Shaping a nanobody against a DUF2190 domain-containing protein

The target is a DUF2190 domain-containing protein, or possibly one domain of it, with this sequence: MAKNYYQDGNTMDWHNGTTKAVLSGQPVIVGAIIGIAQHDVAVDSDGELMMTGVFVLPKVAGETWQRGARLWLTKDGKLTSSQKDGTDDNALAGTAWITTNPNDPEGRVRLGF

The binder is a nanobody, which starts as: QVQLVESGGGLAKPGGSLRLSCVATGTIYDIIVMGWYRQAPGKDRELVAEILKSGSTYYADSVKGRFTISRDDAKNAVYLQMSDLKSEDTAVYYCNILDRLLSRGYITFSSYWGQGTRVTVSS

Co-folded model of the target and the binder:
Amino acid sequence: MAKNYYQDGNTMDWHNGTTKAVLSGQPVIVGAIIGIAQHDVAVDSDGELMMTGVFVLPKVAGETWQRGARLWLTKDGKLTSSQKDGTDDNALAGTAWITTNPNDPEGRVRLGF
Amino acid sequence: QVQLVESGGGLAKPGGSLRLSCVATGTIYDIIVMGWYRQAPGKDRELVAEILKSGSTYYADSVKGRFTISRDDAKNAVYLQMSDLKSEDTAVYYCNILDRLLSRGYITFSSYWGQGTRVTVSS
């Protein structure tokens, strides 16, 4: 094992400093990337964000993309194939798991890569 | 807890009109997206229309020119004015909101769905 190994990186420790319980499956933007709450995390409590896996998230209306496209999460909480929203960067989500149609309510994203 | 209550569904004849309403109540921070979806028997749920907090709208091609979405942020409400109804519009209609919570170092989102209101268009 490499001497600089720290952990597998499948989860990230997270403190819910928000004013509301964060429920299992909710996306959380952390800096420039996203994670998915593994379990319900009460206000002022610690929990874990899943940083790997394939998740179902809302998608930007009217967008289409092919399986394998790079995906981001907008500041409105929707999957997009656009890295930018005007002058702002969207958070990196990962890779499209399926091809989507314009009126699909959701996409599937593999987190990270 | 957040609850969405739809109303305004029912039976209509082809060419008729209905107006759907959805009101969100409970602990809500910033509703950035409001939308209407529908699910016909044996089909997948599909987006009908959505409206962003900016006022920008999207409509599915099948309803363009016939349906109009609007929102009232003071009431946390979203509306769908349906005109020139067709039998193909028969479905259960669901409202959806995407609520954004900004906190120090984090942004998270909660999606809420109503229980649905049935629209039936038949001769």

The site spans strands and loops of the target. It offers nonpolar surface at W14 and P27 to V30, charges at K20, K75, D76 and K78, and loops around A61 and N103. Residues are numbered sequentially along each chain, without an antibody scheme. All structures and binding effects here are computed, and none is an experimental finding. Each mutant is made from the incumbent, the best design so far, and compared with it.

Problem. What does R104→A, in the binder's CDR3, do?

Solution. The mutant is predicted to bind much more tightly and becomes the incumbent. The arginine has no steady partner, whereas alanine rests against target G17. Nearby, binder S103 shifts its hydrogen bond from the target backbone at G17 to T19, and binder Y106 gains contact with target T18. A small side chain probably lets this loop settle closer.

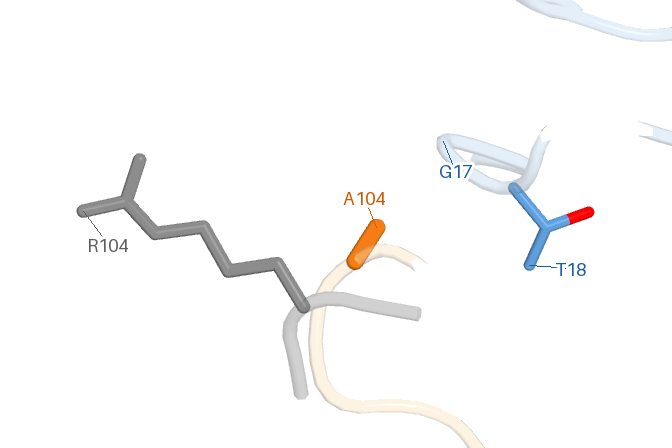
R104→A beside target G17 and T18, with the old side chain gray, the new one orange and target residues blue. Here and below, any dashes link polar atoms that lie close in one sampled model; the discussion ignores those that don't recur across predictions.

Problem. How does V33→T + A104→Y, in CDR1 and CDR3, fare?

Solution. The modelled interaction gets much weaker. Threonine touches target K78 as valine does, but tyrosine loses target G17, and the contacts just gained by binder S103 and Y106 disappear. Bulk at 104 is the likelier cause, though the paired replacement leaves that unproven.

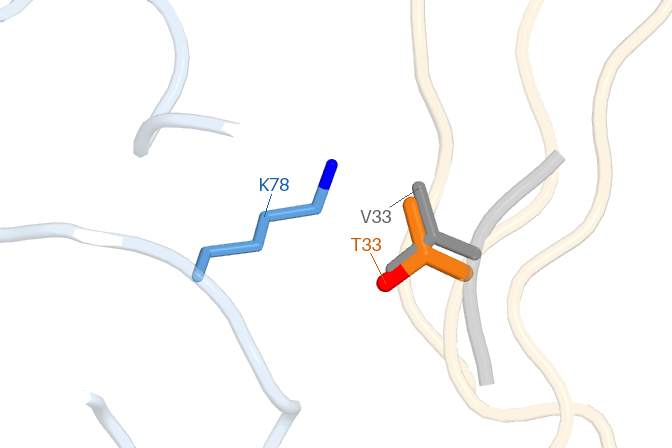
V33→T next to target K78.

Problem. What follows from F109→Y + S110→I, neighbours in CDR3?

Solution. Binding is much less likely, by the model, which cannot place this mutant reliably. In the incumbent, F109 nestles among target P27, I29, L73 and K75 to G77, while S110 hydrogen-bonds to target Q26. An added hydroxyl may suit that largely nonpolar niche poorly, and isoleucine lacks serine's hydrogen-bonding group.

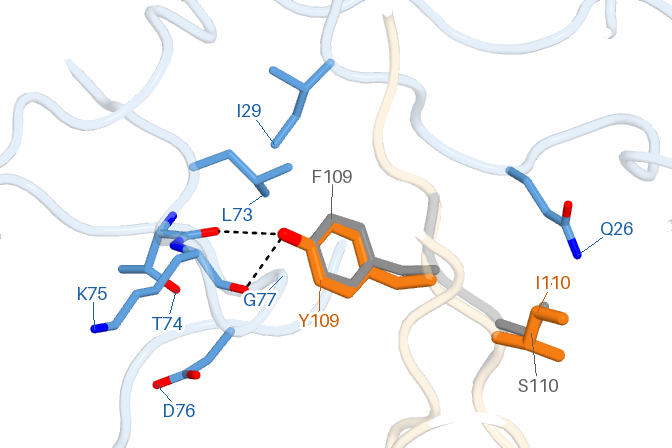
F109→Y + S110→I with target Q26, I29 and L73 to G77.

Problem. Suppose we make Y29→S + L101→R, in CDR1 and CDR3. What happens?

Solution. We expect a much weaker binder. Y29 leans on target K20, while serine finds no lasting contact. Arginine reaches target T18 and K20, which leucine only grazes, but brings a positive charge close to that lysine. Lost packing and repulsion may both contribute.

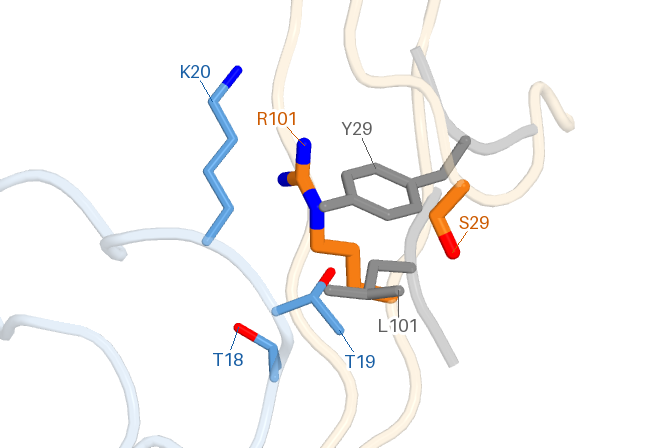
Y29→S + L101→R around target T18, T19 and K20.

Problem. What is the effect of R100→Y + Y106→R, which exchanges two CDR3 side chains?

Solution. The model makes binding far less likely and settles on no dependable arrangement. The incumbent's R100 forms a salt bridge with target D76 and a hydrogen bond to the target backbone at K75. Its Y106 lies against target W14, T18, V28 and V30. The exchange plausibly removes a charge where it helps and adds one against mostly nonpolar surface.

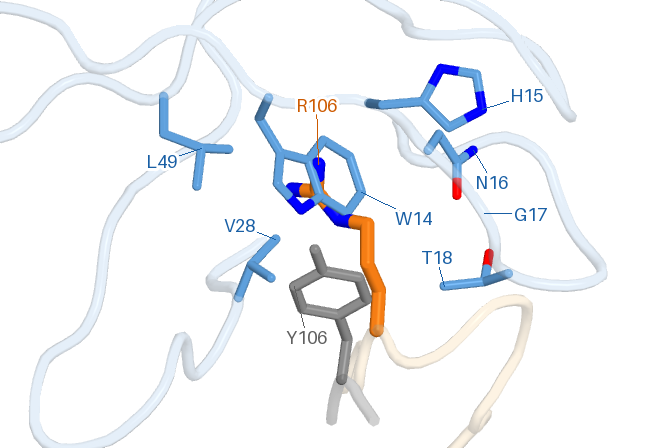
Y106→R laid onto the incumbent's pose, near target W14, T18 and V28.

Problem. And L101→D + Y106→R, also within CDR3?

Solution. This mutant is far less likely to bind, by the model, and its placement is uncertain. Aspartate might in principle pair with target K20, but no reliable structure shows it. Removing the ring beside target W14 is a suspect shared with the previous mutant, although neither isolates it.

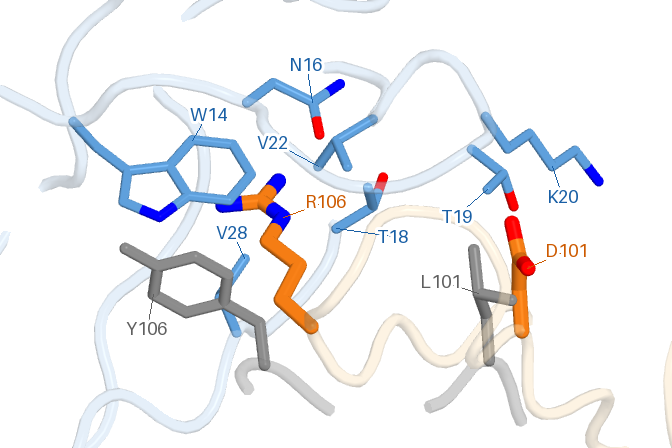
L101→D + Y106→R overlaid on the incumbent's pose, with target W14, T18, K20 and V28.

Problem. What does R100→Y do alone?

Solution. Predicted binding is much weaker, with no trustworthy complex. This replacement is therefore damaging even with binder Y106 intact. Tyrosine cannot reproduce the salt bridge to target D76, which suggests that arginine's charge and hydrogen-bond donors matter here.

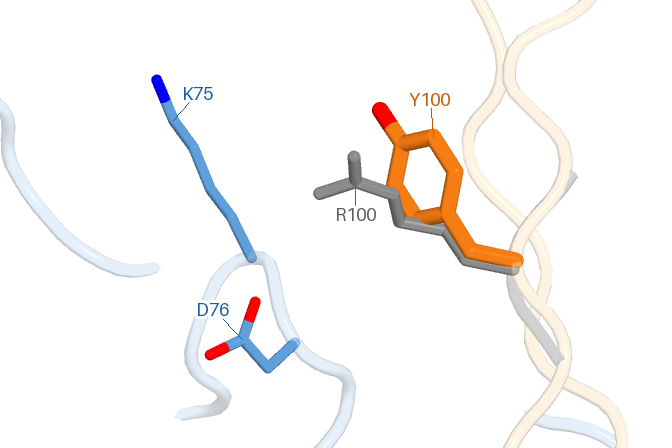
R100→Y beside target K75 and D76.

Problem. How does the binder respond to R100→E + S110→R in CDR3?

Solution. By the model it is much less likely to bind, and no clear pose emerges. In the incumbent's geometry, glutamate would face the like charge of target D76, and a long arginine would replace the serine bonded to target Q26. Either could disrupt the fit.

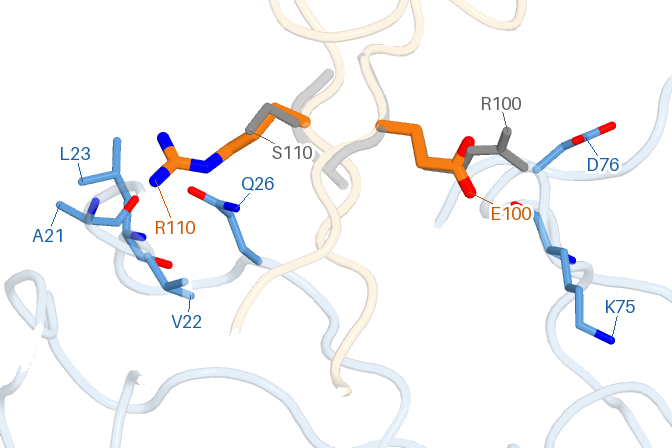
R100→E + S110→R laid onto the incumbent's pose, with target Q26, K75 and D76.

Problem. What comes of Y58→K + Y106→I, in CDR2 and CDR3?

Solution. The modelled interaction weakens greatly. Y58 covers target A61 and G62 and hydrogen-bonds to target N103; lysine keeps only A61, adding a bond to its backbone. Isoleucine at 106 retains target W14 and T18 but loses V28 and V30. Both rings seem to span surface that their substitutes cannot.

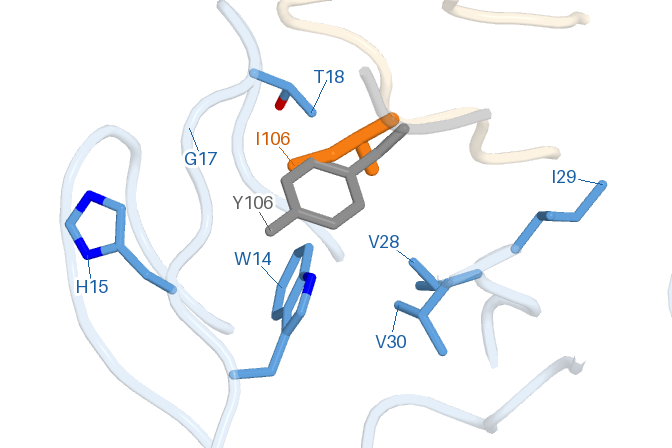
Y106→I among target W14, T18, V28 and V30.

Problem. What about Y58→W by itself?

Solution. It is predicted to bind much more weakly. Tryptophan lies against target A61, G62, P102 and N103, but lacks tyrosine's hydrogen bond to N103. That loss may matter, yet binder E46 gains a bond to the same residue, so the contacts do not fully explain the drop.

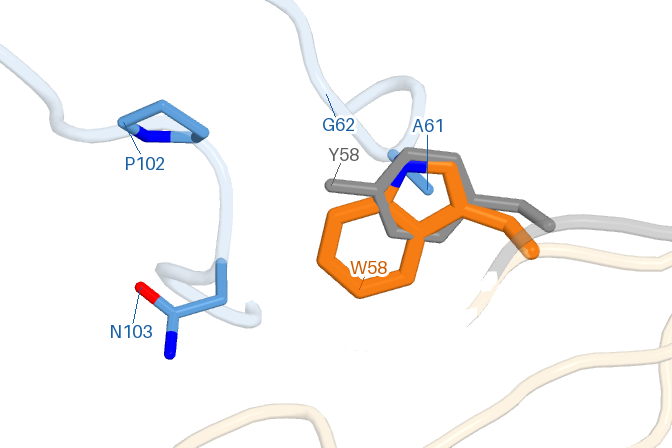
Y58→W with target A61, G62, P102 and N103.

Problem. Where does Y58→R + L98→R, in CDR2 and CDR3, lead?

Solution. The mutant is expected to be a far weaker binder, and the model cannot position it with confidence. The incumbent's L98 sits against target G77 and K78, so arginine there could be repelled by the lysine. Losing tyrosine at 58 may add to the cost.

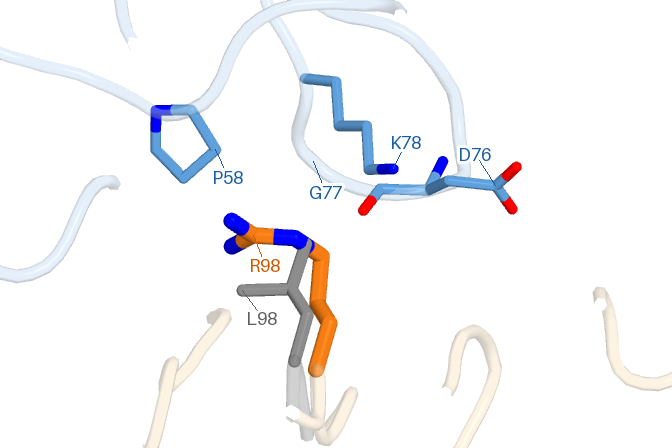
L98→R near target P58, D76, G77 and K78.

Problem. How does E50→Y + A104→N, in CDR2 and CDR3, compare?

Solution. Binding becomes much less likely in the model, which finds no convincing pose. The pair removes the glutamate that forms a salt bridge with target K78 and enlarges the residue facing target G17. Their shares of the loss cannot be separated.

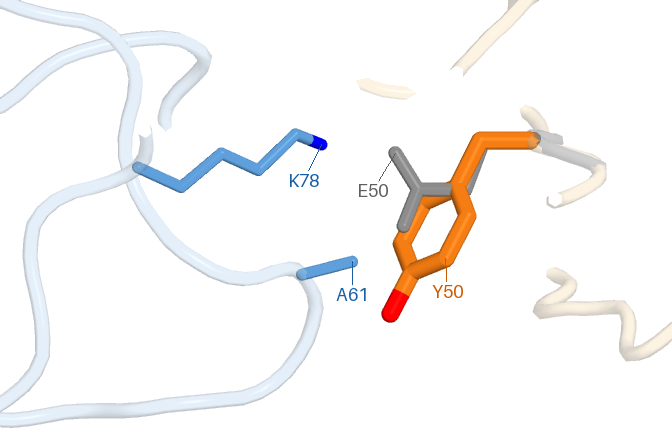
E50→Y superimposed on the incumbent's pose, beside target A61 and K78.

Problem. What happens with Y29→D + I107→Y, in CDR1 and CDR3?

Solution. The modelled interaction gets stronger, and both replacements join A104 in the new incumbent. Aspartate keeps contact with target K20 and adds a salt bridge to it. Tyrosine preserves the backbone hydrogen bond and packing with target I29 while also reaching target K75. Complementary charge, wider packing or both may account for the gain.

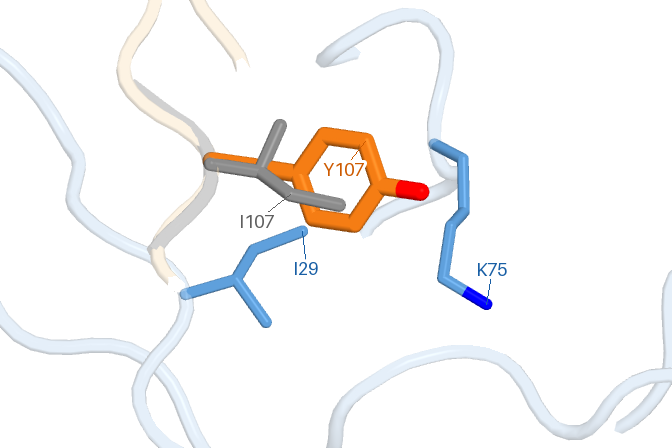
I107→Y alongside target I29 and K75.

Problem. From this incumbent, what does Y58→E + Y107→L do?

Solution. The mutant is predicted to bind more weakly. Leucine keeps the contacts with target I29 and K75, whereas glutamate touches only target A61, giving up G62 and the hydrogen bond to N103. This points toward position 58 without isolating it. A new salt bridge from binder D99 to target K20 apparently does not compensate.

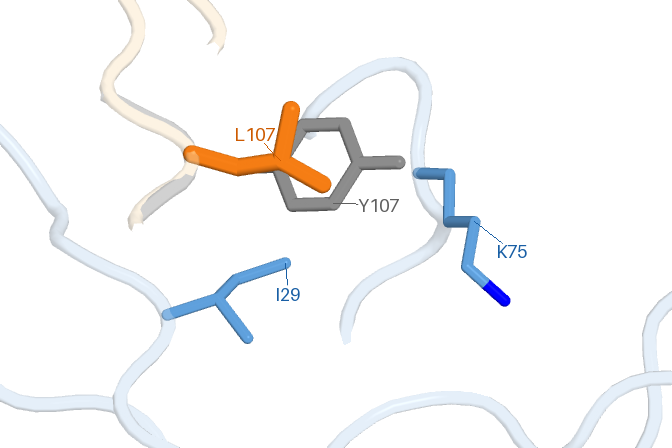
Y107→L alongside target I29 and K75.

Problem. What should we expect of S103→R + F109→P in CDR3?

Solution. By the model, this mutant is far less likely to bind and has no reliable placement. The incumbent's S103 fits against target T18 and bonds to the backbone of T19, where arginine may be too large. Proline removes both the ring at 109 and its backbone NH, which could break the hydrogen bond to target Q26.

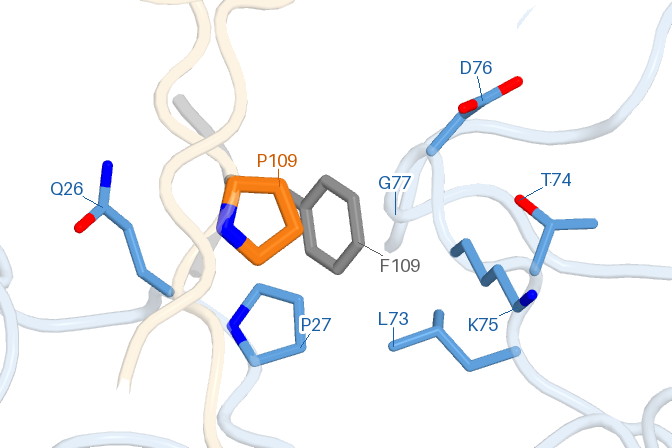
F109→P with target Q26, P27 and L73 to G77.

Problem. How does L98→F + S110→V, both in CDR3, turn out?

Solution. We expect a much weaker binder. Phenylalanine keeps target K78 and trades G77 for P58, while valine merely brushes target Q26, without serine's hydrogen bond. Binder R100 also loses its bond to target K75. These losses seem to outweigh new polar contacts with target T19 and K20.

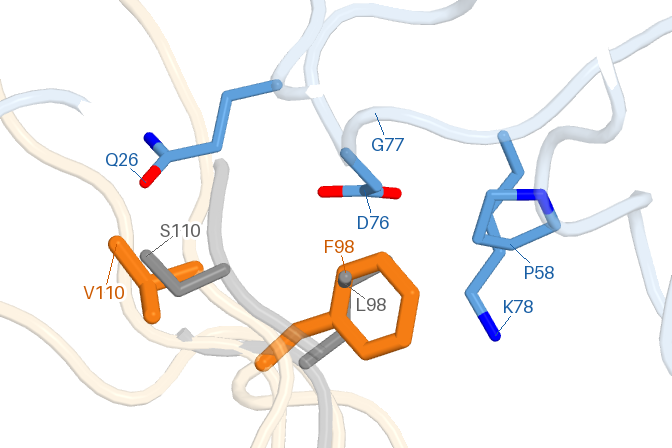
L98→F + S110→V near target Q26, P58, G77 and K78.

Problem. And L98→I + S111→R, in the same loop?

Solution. This mutant is predicted to bind more tightly and becomes the incumbent. Isoleucine keeps target K78 and exchanges G77 for P58. Where serine has no stable partner, arginine lies against target P58, hydrogen-bonds to the backbone of target P105 and forms a salt bridge with target E106. Those contacts are a plausible source of the gain, but neither replacement is tested alone.

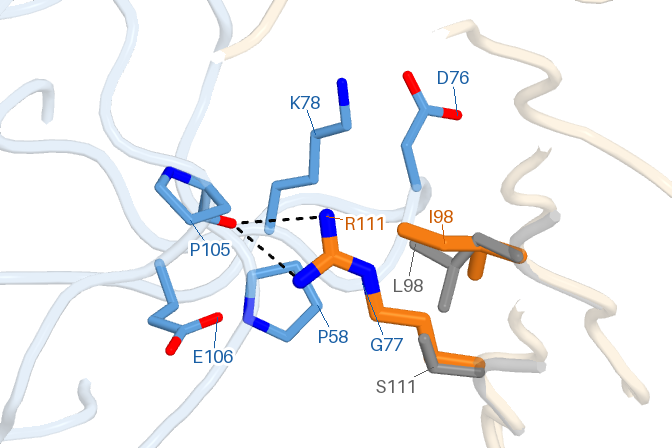
L98→I + S111→R with target P58, K78, P105 and E106.

Problem. What does F109→I do in CDR3?

Solution. The modelled interaction gets much weaker. Isoleucine keeps the backbone bond to target Q26 and adds one to P27, but packs only against target P27 and G77, losing I29, L73, K75 and D76. Being nonpolar is apparently insufficient here; the niche seems to need the phenyl ring's reach.

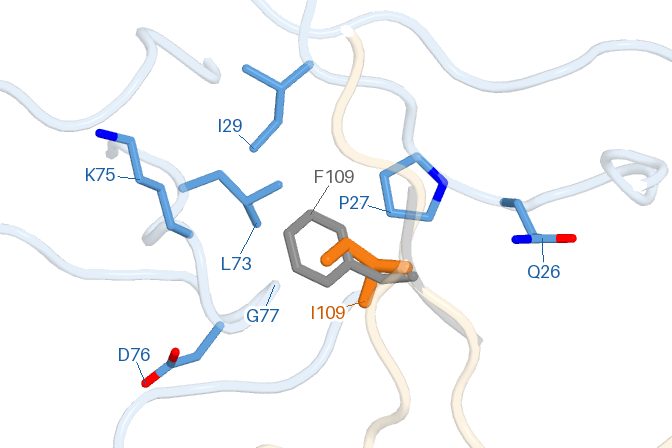
F109→I among target Q26, P27, I29, L73 and K75 to G77.

The best design overall carries Y29→D + L98→I + R104→A + I107→Y + S111→R. It has a confidently modelled interface and is predicted to bind much more tightly than the starting nanobody. Its sequence is: QVQLVESGGGLAKPGGSLRLSCVATGTIDDIIVMGWYRQAPGKDRELVAEILKSGSTYYADSVKGRFTISRDDAKNAVYLQMSDLKSEDTAVYYCNIIDRLLSAGYYTFSRYWGQGTRVTVSS

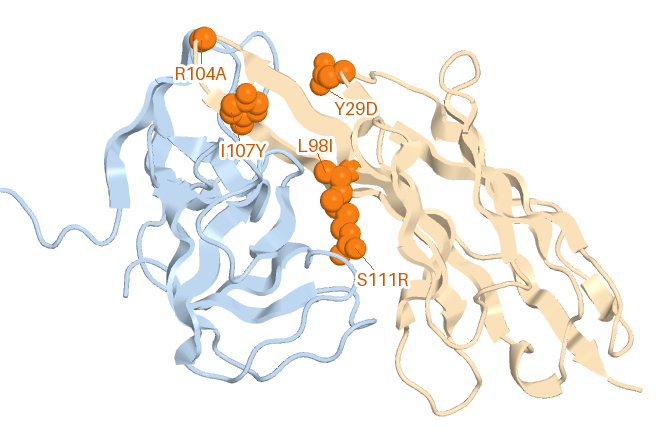
The whole final complex, with the target pale blue, the binder pale orange and side chains that differ from the start as orange spheres.

What, then, does this target want? The predictions favor an interface carried mainly by CDR3, with phenylalanine at binder 109 among target P27, I29 and L73, a small residue at 104 against target G17, and arginine at 100 by target K75 and D76, although the final model retains only its bond to K75. In CDR2 they favor tyrosine at 58. Single replacements support each of these choices.

Paired replacements suggest, less firmly, tyrosines at binder 106 and 107, hydrogen-bonding serines at 103 and 110, and an aliphatic residue at 98. They also point to complementary charges: binder D29 for target K20, binder E50 for target K78, and binder R111 for target E106. The predictions argue against bulk at 104, like charges facing target K20, D76 or K78, and giving up the rings at binder 58 and 109, even for side chains that look chemically similar.